Target, the archaeal RNA polymerase subunit Rpo4: MNPQIISEEAVSIYNMSKELKKIKKRDGELNIRTKKLEEYLNSFLNLKQEQAEELEKELVKLDVPRLKEMYIKKIIDLMPSTSDELKLILNAYPITVSKKNLDKIVSVLKKYIPKETN

Starting antibody Fv: VH: EVQLEQSGAELMKPGASVKISCKATGYDSTFQFIEWIKQRPGHSLEWIGEIFHDDGITYYNEKVKGKVTFTADASSNTAYMQLSSLTSEDSAVYYCAREESGMYYWGQGTTLTVSS VL: DIELTQSPATLSVTPGDSVSLSCRASQSVEDALHWYQQKSHESPRLLIKYASTRASGIPSRFSGSGSGTDFTLSINSVETEDFGVYFCQQSQNDEETFGGGTKLDIK

The two are predicted to dock like this:
Amino acid sequence: MNPQIISEEAVSIYNMSKELKKIKKRDGELNIRTKKLEEYLNSFLNLKQEQAEELEKELVKLDVPRLKEMYIKKIIDLMPSTSDELKLILNAYPITVSKKNLDKIVSVLKKYIPKETN
Amino acid sequence: EVQLEQSGAELMKPGASVKISCKATGYDSTFQFIEWIKQRPGHSLEWIGEIFHDDGITYYNEKVKGKVTFTADASSNTAYMQLSSLTSEDSAVYYCAREESGMYYWGQGTTLTVSS
Amino acid sequence: DIELTQSPATLSVTPGDSVSLSCRASQSVEDALHWYQQKSHESPRLLIKYASTRASGIPSRFSGSGSGTDFTLSINSVETEDFGVYFCQQSQNDEETFGGGTKLDIK
Repeated sequence: MNPQIISEEAVSIYNMSKELKKIKKRDGELNIRTKKLEEYLNSFLNLKQEQAEELEKELVKLDVPRLKEMYIKKIIDLMPSTSDELKLILNAYPITVSKKNLDKIVSVLKKYIPKETN
Repeated sequence: EVQLEQSGAELMKPGASVKISCKATGYDSTFQFIEWIKQRPGHSLEWIGEIFHDDGITYYNEKVKGKVTFTADASSNTAYMQLSSLTSEDSAVYYCAREESGMYYWGQGTTLTVSS
Repeated sequence: DIELTQSPATLSVTPGDSVSLSCRASQSVEDALHWYQQKSHESPRLLIKYASTRASGIPSRFSGSGSGTDFTLSINSVETEDFGVYFCQQSQNDEETFGGGTKLDIK
């Protein structure tokens, strides 16, 4: 694997993990090289998964009106960085969320957004 | 569990400024959103606004725009409300409040008296 | 903004009576309507959230109902510790508002 490719194509880690899960589901197991790639990706996803579980708890605690658990999981999947981005995501659902509540959700998400060098 | 402790009663002159504090303890969450509510004697509760501790984002009731300023110190879990240019209309009990784990917690209240 | 009108203003009852307190909104708040109790010289306490959900630790004699513009707080078999003032509050809008309150007095 070329380290330089990893640094610039952020399509990278999440899409690769998604593709590996499809292969494992299809084949029942991975070969040695893809197993090592799965282990590498899982070290990042394990950290994100543990944070995602804590983030889900925090979003539930906000008690936003009519914000269903499935919407919360979609928000965590996409990790919007602004209230406008969050609003676009939620426009796909039959829910209206006030500006104050959009801002509350984004404020919580900001603590969990992975920090990349500027 | 969650406790909100407010600063003590204040006796102030018209035209002065005052800063009321609200310190939170017992949180099991990393995020803090503090609301402020006013209650004049014999009157209903009036929402003043809200502050998000970590972001510093604030929301004010339009009626108090320019009168009230919220600040917070996340390291000490303390929110502040500053009232400026005090008048007798500002005499009230001021509460801070916060939701945590499906419970809604109120501070004990801070009595502000503005007298000429 | 959204005005909340509570009725009656005062309700005098004997312990053991059952009562209903009304809150009417000037426009729909869907289910974003909450009930608080405030005893003399105390901070308010949340009783019911989102029209009908009791807050943690609230006795089952308290119940809420309604949606849209008309809401009711019911207290079955009032106890002596229930006397005080009851407020409704809406959180549908960014600017929250409270009703004028209903005072529950001992007869």

The site spans two helical stretches and a loop, D63 to R66. It is rich in positive charge, including K61, R66, K100, K104 and K111, with acidic E58, D63 and D103 and hydrophobic L62 and V108 in between. Binder residues are marked heavy or light, and all others are the target's. Numbering runs sequentially along each chain. Every structure and effect on binding here is a computed best guess, not a measurement.

## Design 1

According to the prediction, heavy F33Y with light E30D binds worse than the starting design, which remains the current lead. Heavy F33 rests against L62 and K104, and light E30 pairs with R66. The added hydroxyl may be awkward to bury, or the shorter acid may reach less well, but the variant has no reliable pose to check.

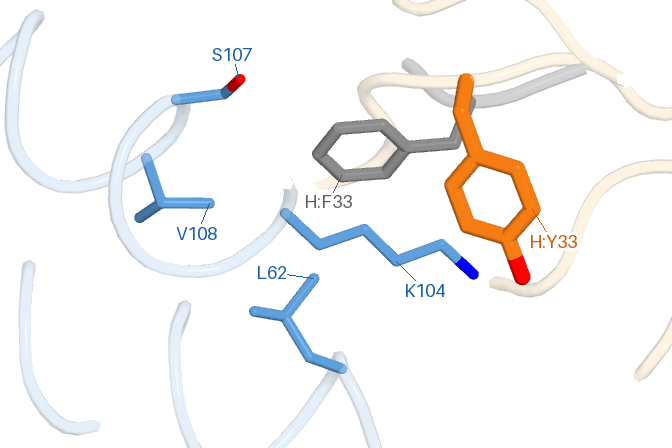
Heavy F33Y overlaid on the earlier pose, old side chain gray and new orange, with target L62, K104, S107 and V108 in blue. Throughout, dashed lines are the polar contacts of just the one model drawn; the discussion ignores those that don't recur across predictions.

## Design 2

With heavy Y59R, light E30D and light D31Q, engagement likely fades. Heavy Y59 lies against K100 and hydrogen-bonds to D103, while both light-chain acids pair with R66. The new pose is uncertain, but adding a positive charge and removing a negative one plausibly suits this basic surface poorly.

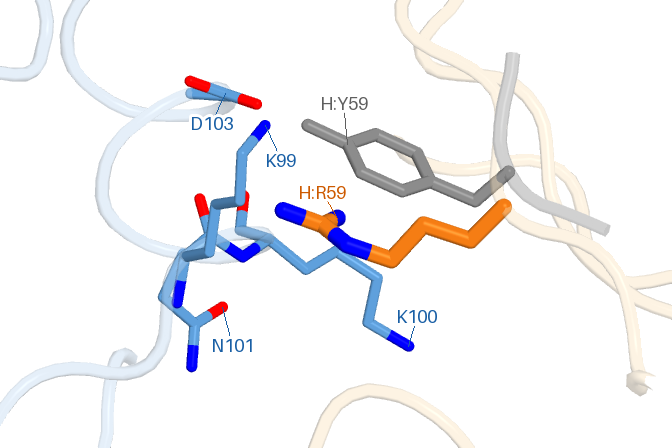
Heavy Y59R overlaid on the earlier pose, near K99, K100 and D103.

## Design 3

Probably, heavy F52W, heavy S101N and light D94I leave the antibody binding less tightly. In the lead, heavy F52 covers D103 and K104, heavy S101 grazes K61, and light D94 hydrogen-bonds with K100. Isoleucine cannot make side-chain hydrogen bonds and tryptophan may crowd the helix, though no dependable pose confirms either explanation.

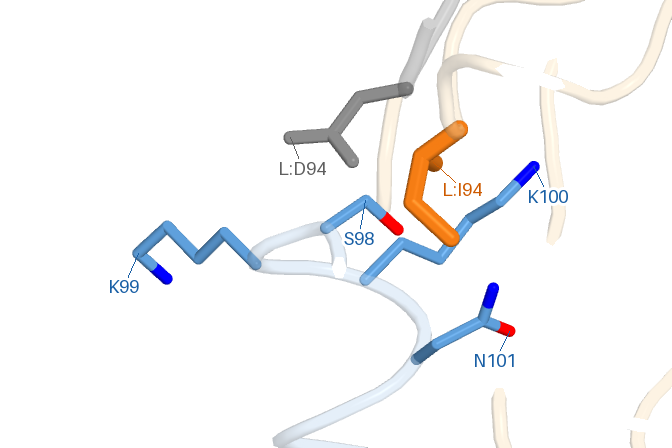
Light D94I overlaid on the earlier pose, beside S98, K99 and K100.

## Design 4

Heavy T30I, F52L and I57M are predicted to weaken binding. Of the original residues, only heavy F52 makes substantial contact. Losing its broad ring against D103 and K104 is a reasonable suspect, but the variant cannot be placed with confidence.

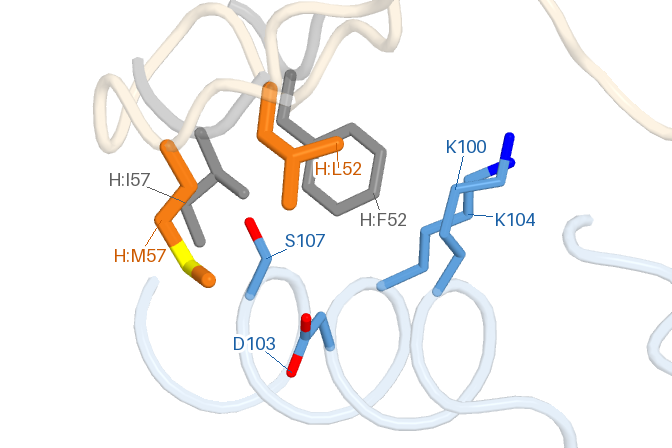
Heavy F52L and I57M near K100, D103, K104 and S107.

## Design 5

Engagement likely weakens with heavy E50G, D54E and D55F. In the lead, heavy E50 bridges K100 and K104, heavy D54 pairs with K111, and heavy D55 hydrogen-bonds to S107. The new geometry is unresolved, but stripping two acids from a loop facing lysines may be costly.

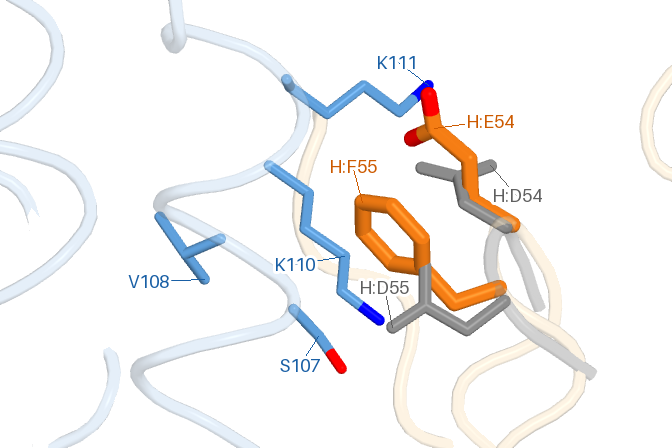
Heavy D55F and D54E overlaid on the earlier pose, near S107, K110 and K111.

## Design 6

Heavy D28T, light E30Q and light Q92E probably leave the antibody binding far more tightly. Light Q30 trades its salt bridge to R66 for a hydrogen bond and packing, while light E92 forms a new bridge to that arginine. In effect, the charge moves between loops, perhaps to a better angle.

Heavy T28 gives up a faint contact with K61, and heavy E100 loses its bridge to the same lysine. No mutation is tested alone, and all three carry forward as the current lead.

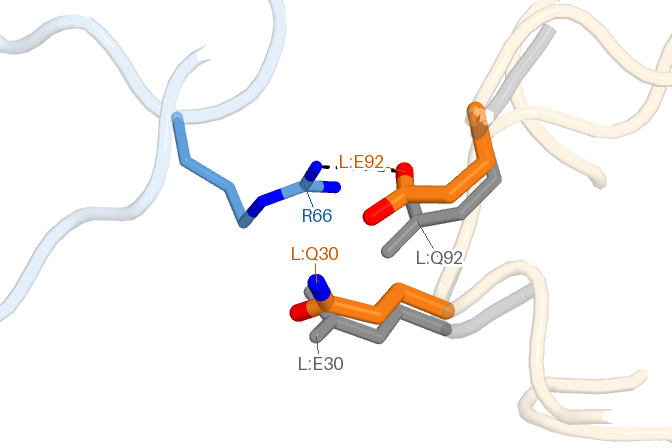
Light E30Q and Q92E around R66.

## Design 7

According to the prediction, the variant with heavy D54N, heavy S101N and light Y50N binds about as well as the current lead, which stays. Heavy N54 loses the K111 salt bridge, and heavy N101 still only brushes K61. Light N50 gives up tyrosine's packing on D63 and P65 and its hydrogen bond to the D63 backbone. These lost contacts appear less important than they look.

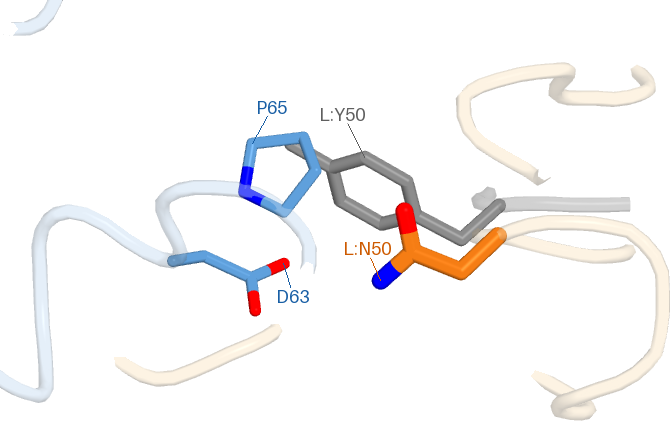
Light Y50N beside D63 and P65.

## Design 8

With heavy Q32L and G102R, engagement likely intensifies. Heavy position 32 has no stable contact before or after. Heavy R102, however, reaches D63, adding packing and a salt bridge where glycine offers nothing. Matching this acidic spot is the likelier explanation, although an indirect effect of the leucine remains possible. Both mutations join the current lead.

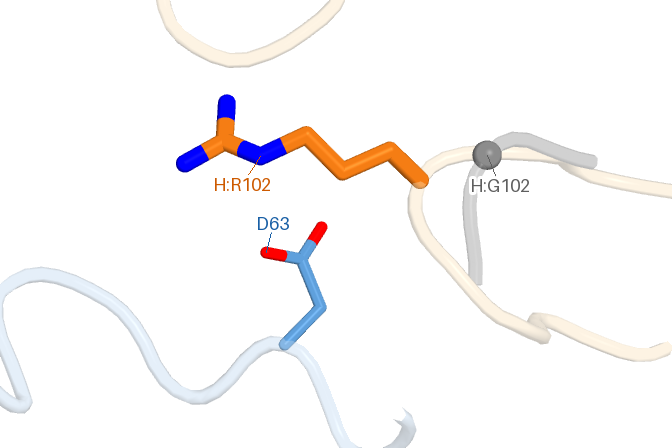
Heavy G102R beside D63.

## Design 9

Probably, heavy E50Q, heavy D54A and light Q30Y leave binding far weaker. Heavy Q50 keeps a hydrogen bond to K100 in place of salt bridges to K100 and K104. Heavy A54 releases K111, light Y30 still lies against R66, and heavy T30 loses E58. Since design 7 tolerates losing the K111 bridge, suspicion falls mainly on neutralizing heavy E50.

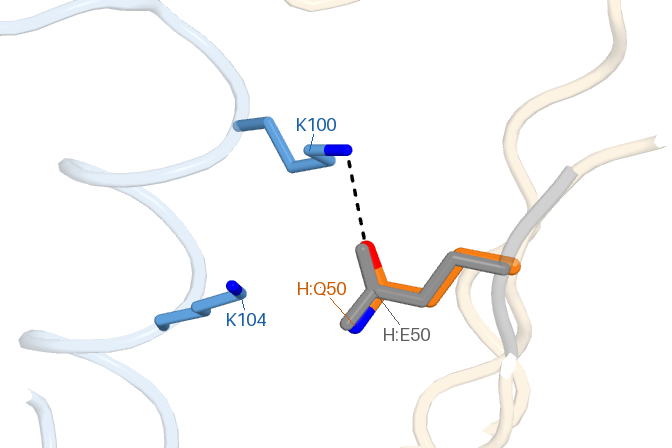
Heavy E50Q beside K100 and K104.

## Design 10

The prediction has heavy T28S, T30Q and Y59H binding worse than the current lead. Heavy T30 nestles against E58 and K111 and hydrogen-bonds to both, whereas the longer glutamine only skims target E54. Heavy H59 keeps the D103 hydrogen bond, and heavy position 28 has little contact to lose, so the compact heavy T30 may be what is missed.

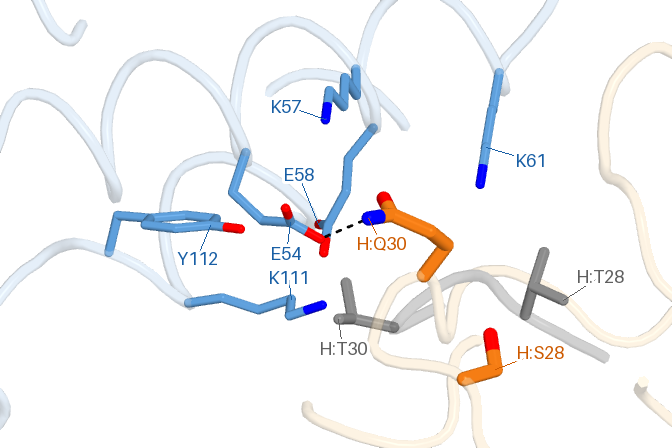
Heavy T30Q and T28S near target E54, E58, K61 and K111.

## Design 11

Engagement likely fades sharply with heavy Y59A, light A32M and light Y50K. Heavy A59 still touches K100 but loses D103. Light K50 exchanges tyrosine's packing and hydrogen bond for a salt bridge to D63, and light M32 now meets D63 and P65. Several heavy-chain contacts also shift. The additions apparently cannot offset the losses, so a new salt bridge is no guarantee of improvement.

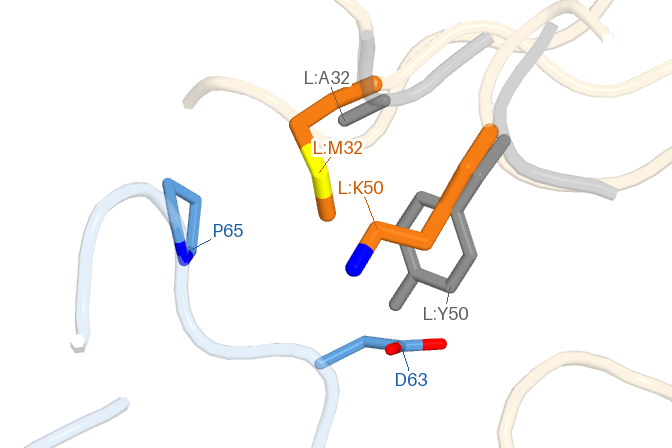
Light Y50K and A32M near D63 and P65, with the old binder overlaid on the new pose.

## Design 12

Heavy F33L and Y59D probably leave the antibody binding much less tightly. Both remove rings, one against L62, K104 and S107, the other against K100 and D103. No trustworthy pose emerges, so lost packing and repulsion between the new aspartate and D103 remain inferences.

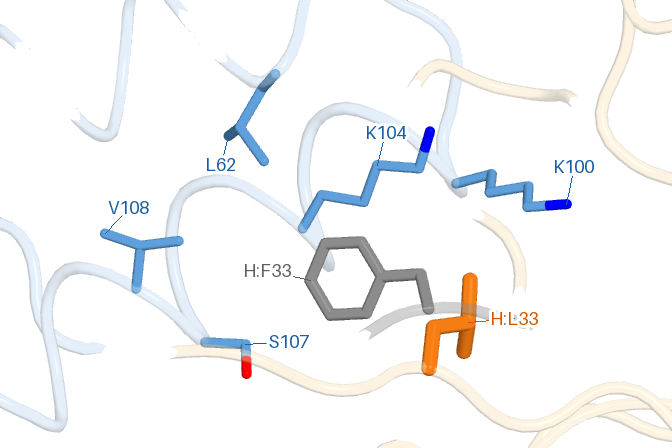
Heavy F33L near L62, K104 and S107.

## Design 13

According to the prediction, heavy F52T, heavy S101T and light D31Y make binding far worse. The small heavy T52 no longer covers K100, D103 and K104, and light Y31 loses the R66 salt bridge. Heavy T101 stays marginal. Either the missing ring or the missing acid could account for the drop.

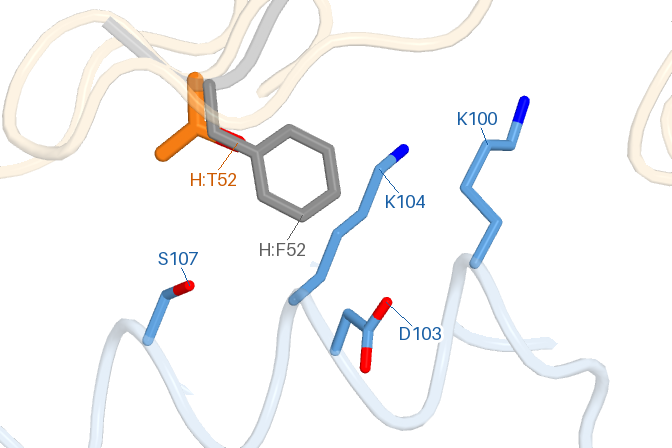
Heavy F52T near K100, D103, K104 and S107.

## Design 14

With light E92I and E96R, engagement likely falls steeply. Light I92 abandons R66, while light R96 replaces a salt bridge to K100 with a positive charge close to K100 and K104. Lost attraction and added repulsion plausibly act together.

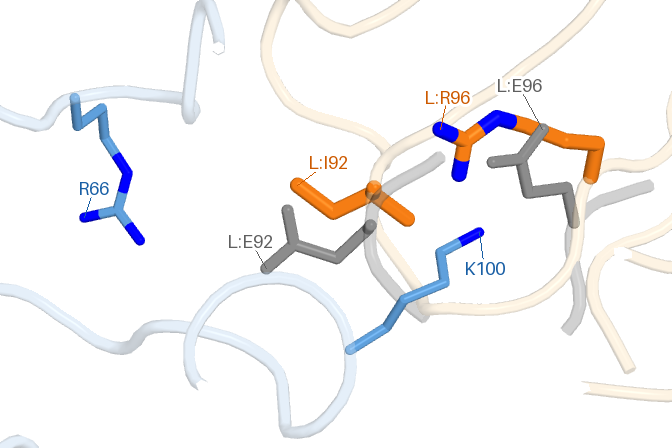
Light E96R and E92I with K100 and R66.

## Design 15

Probably, heavy F31V, E99Q and S101G leave the antibody binding more tightly. Heavy E99 sits uncomfortably near the like-charged D63, whereas neutral glutamine hydrogen-bonds to the backbone of K61 and L62. Heavy G101 makes a backbone-to-backbone hydrogen bond with K61, perhaps because glycine lets the loop approach. Heavy V31 keeps V108 but exchanges K61 and L62 for S107 and K111. The contributions cannot be separated, and all three enter the current lead.

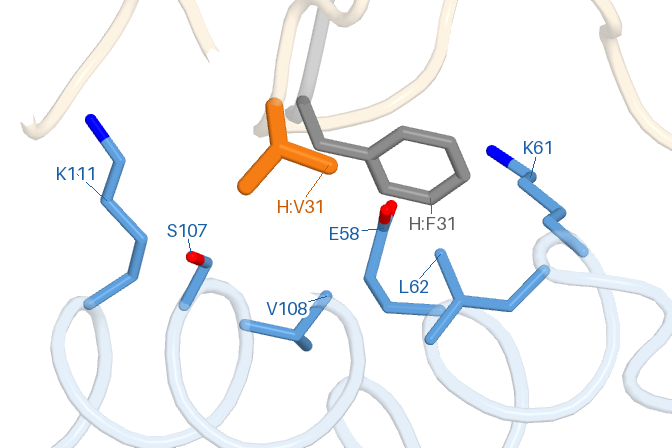
Heavy F31V among K61, L62, S107, V108 and K111.

## Design 16

Heavy D54I, heavy Y59Q and light E96Y are predicted to make binding far worse. Heavy I54 and Q59 retain packing but lose the K111 salt bridge and D103 hydrogen bond, respectively. Light Y96 loses the bridge to K100. Given design 7, the losses at K100 and D103 seem the likelier causes.

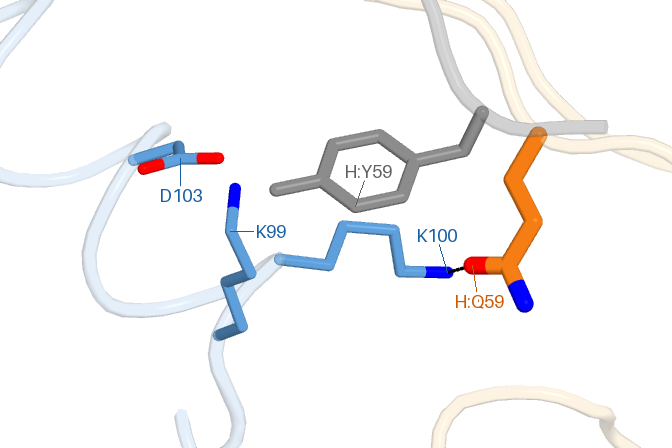
Heavy Y59Q near K99, K100 and D103.

## Final lead

Design 15 is the best overall, with far better predicted binding than the start. It carries heavy D28T, F31V, Q32L, E99Q, S101G and G102R, plus light E30Q and Q92E.

Final sequence: VH: EVQLEQSGAELMKPGASVKISCKATGYTSTVLFIEWIKQRPGHSLEWIGEIFHDDGITYYNEKVKGKVTFTADASSNTAYMQLSSLTSEDSAVYYCARQEGRMYYWGQGTTLTVSS VL: DIELTQSPATLSVTPGDSVSLSCRASQSVQDALHWYQQKSHESPRLLIKYASTRASGIPSRFSGSGSGTDFTLSINSVETEDFGVYFCQQSENDEETFGGGTKLDIK

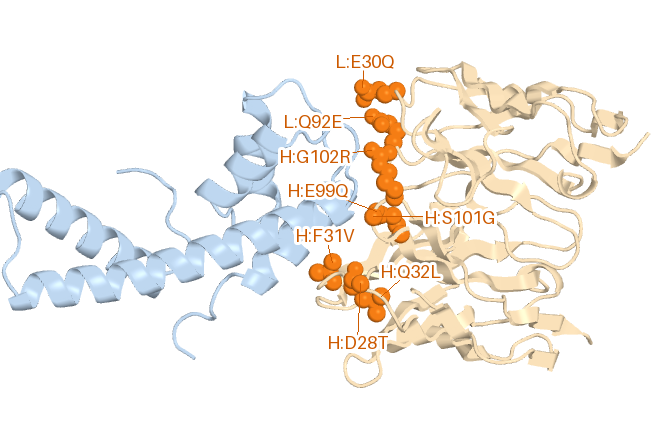
The final complex, with the target pale blue, the binder pale orange and mutated side chains as orange spheres.

The predictions favor acids facing the target's basic core: heavy E50 and light E96 at K100, with heavy E50 also reaching K104, and light D31 and E92 at R66. They favor aromatic rings at heavy 33, 52 and 59, along the helix from K100 to S107.

Near D63 the preference reverses, toward positive heavy R102 and neutral heavy Q99. Compact heavy T30, V31 and G101 suit the surface around E58, V108 and K61. Heavy D54 and light Y50 appear more negotiable, at least toward asparagine.

These preferences are inferred from grouped mutations. On that evidence, the predictions argue against shrinking the central rings, removing the acids around K100, or placing positive charge beside K100 and K104.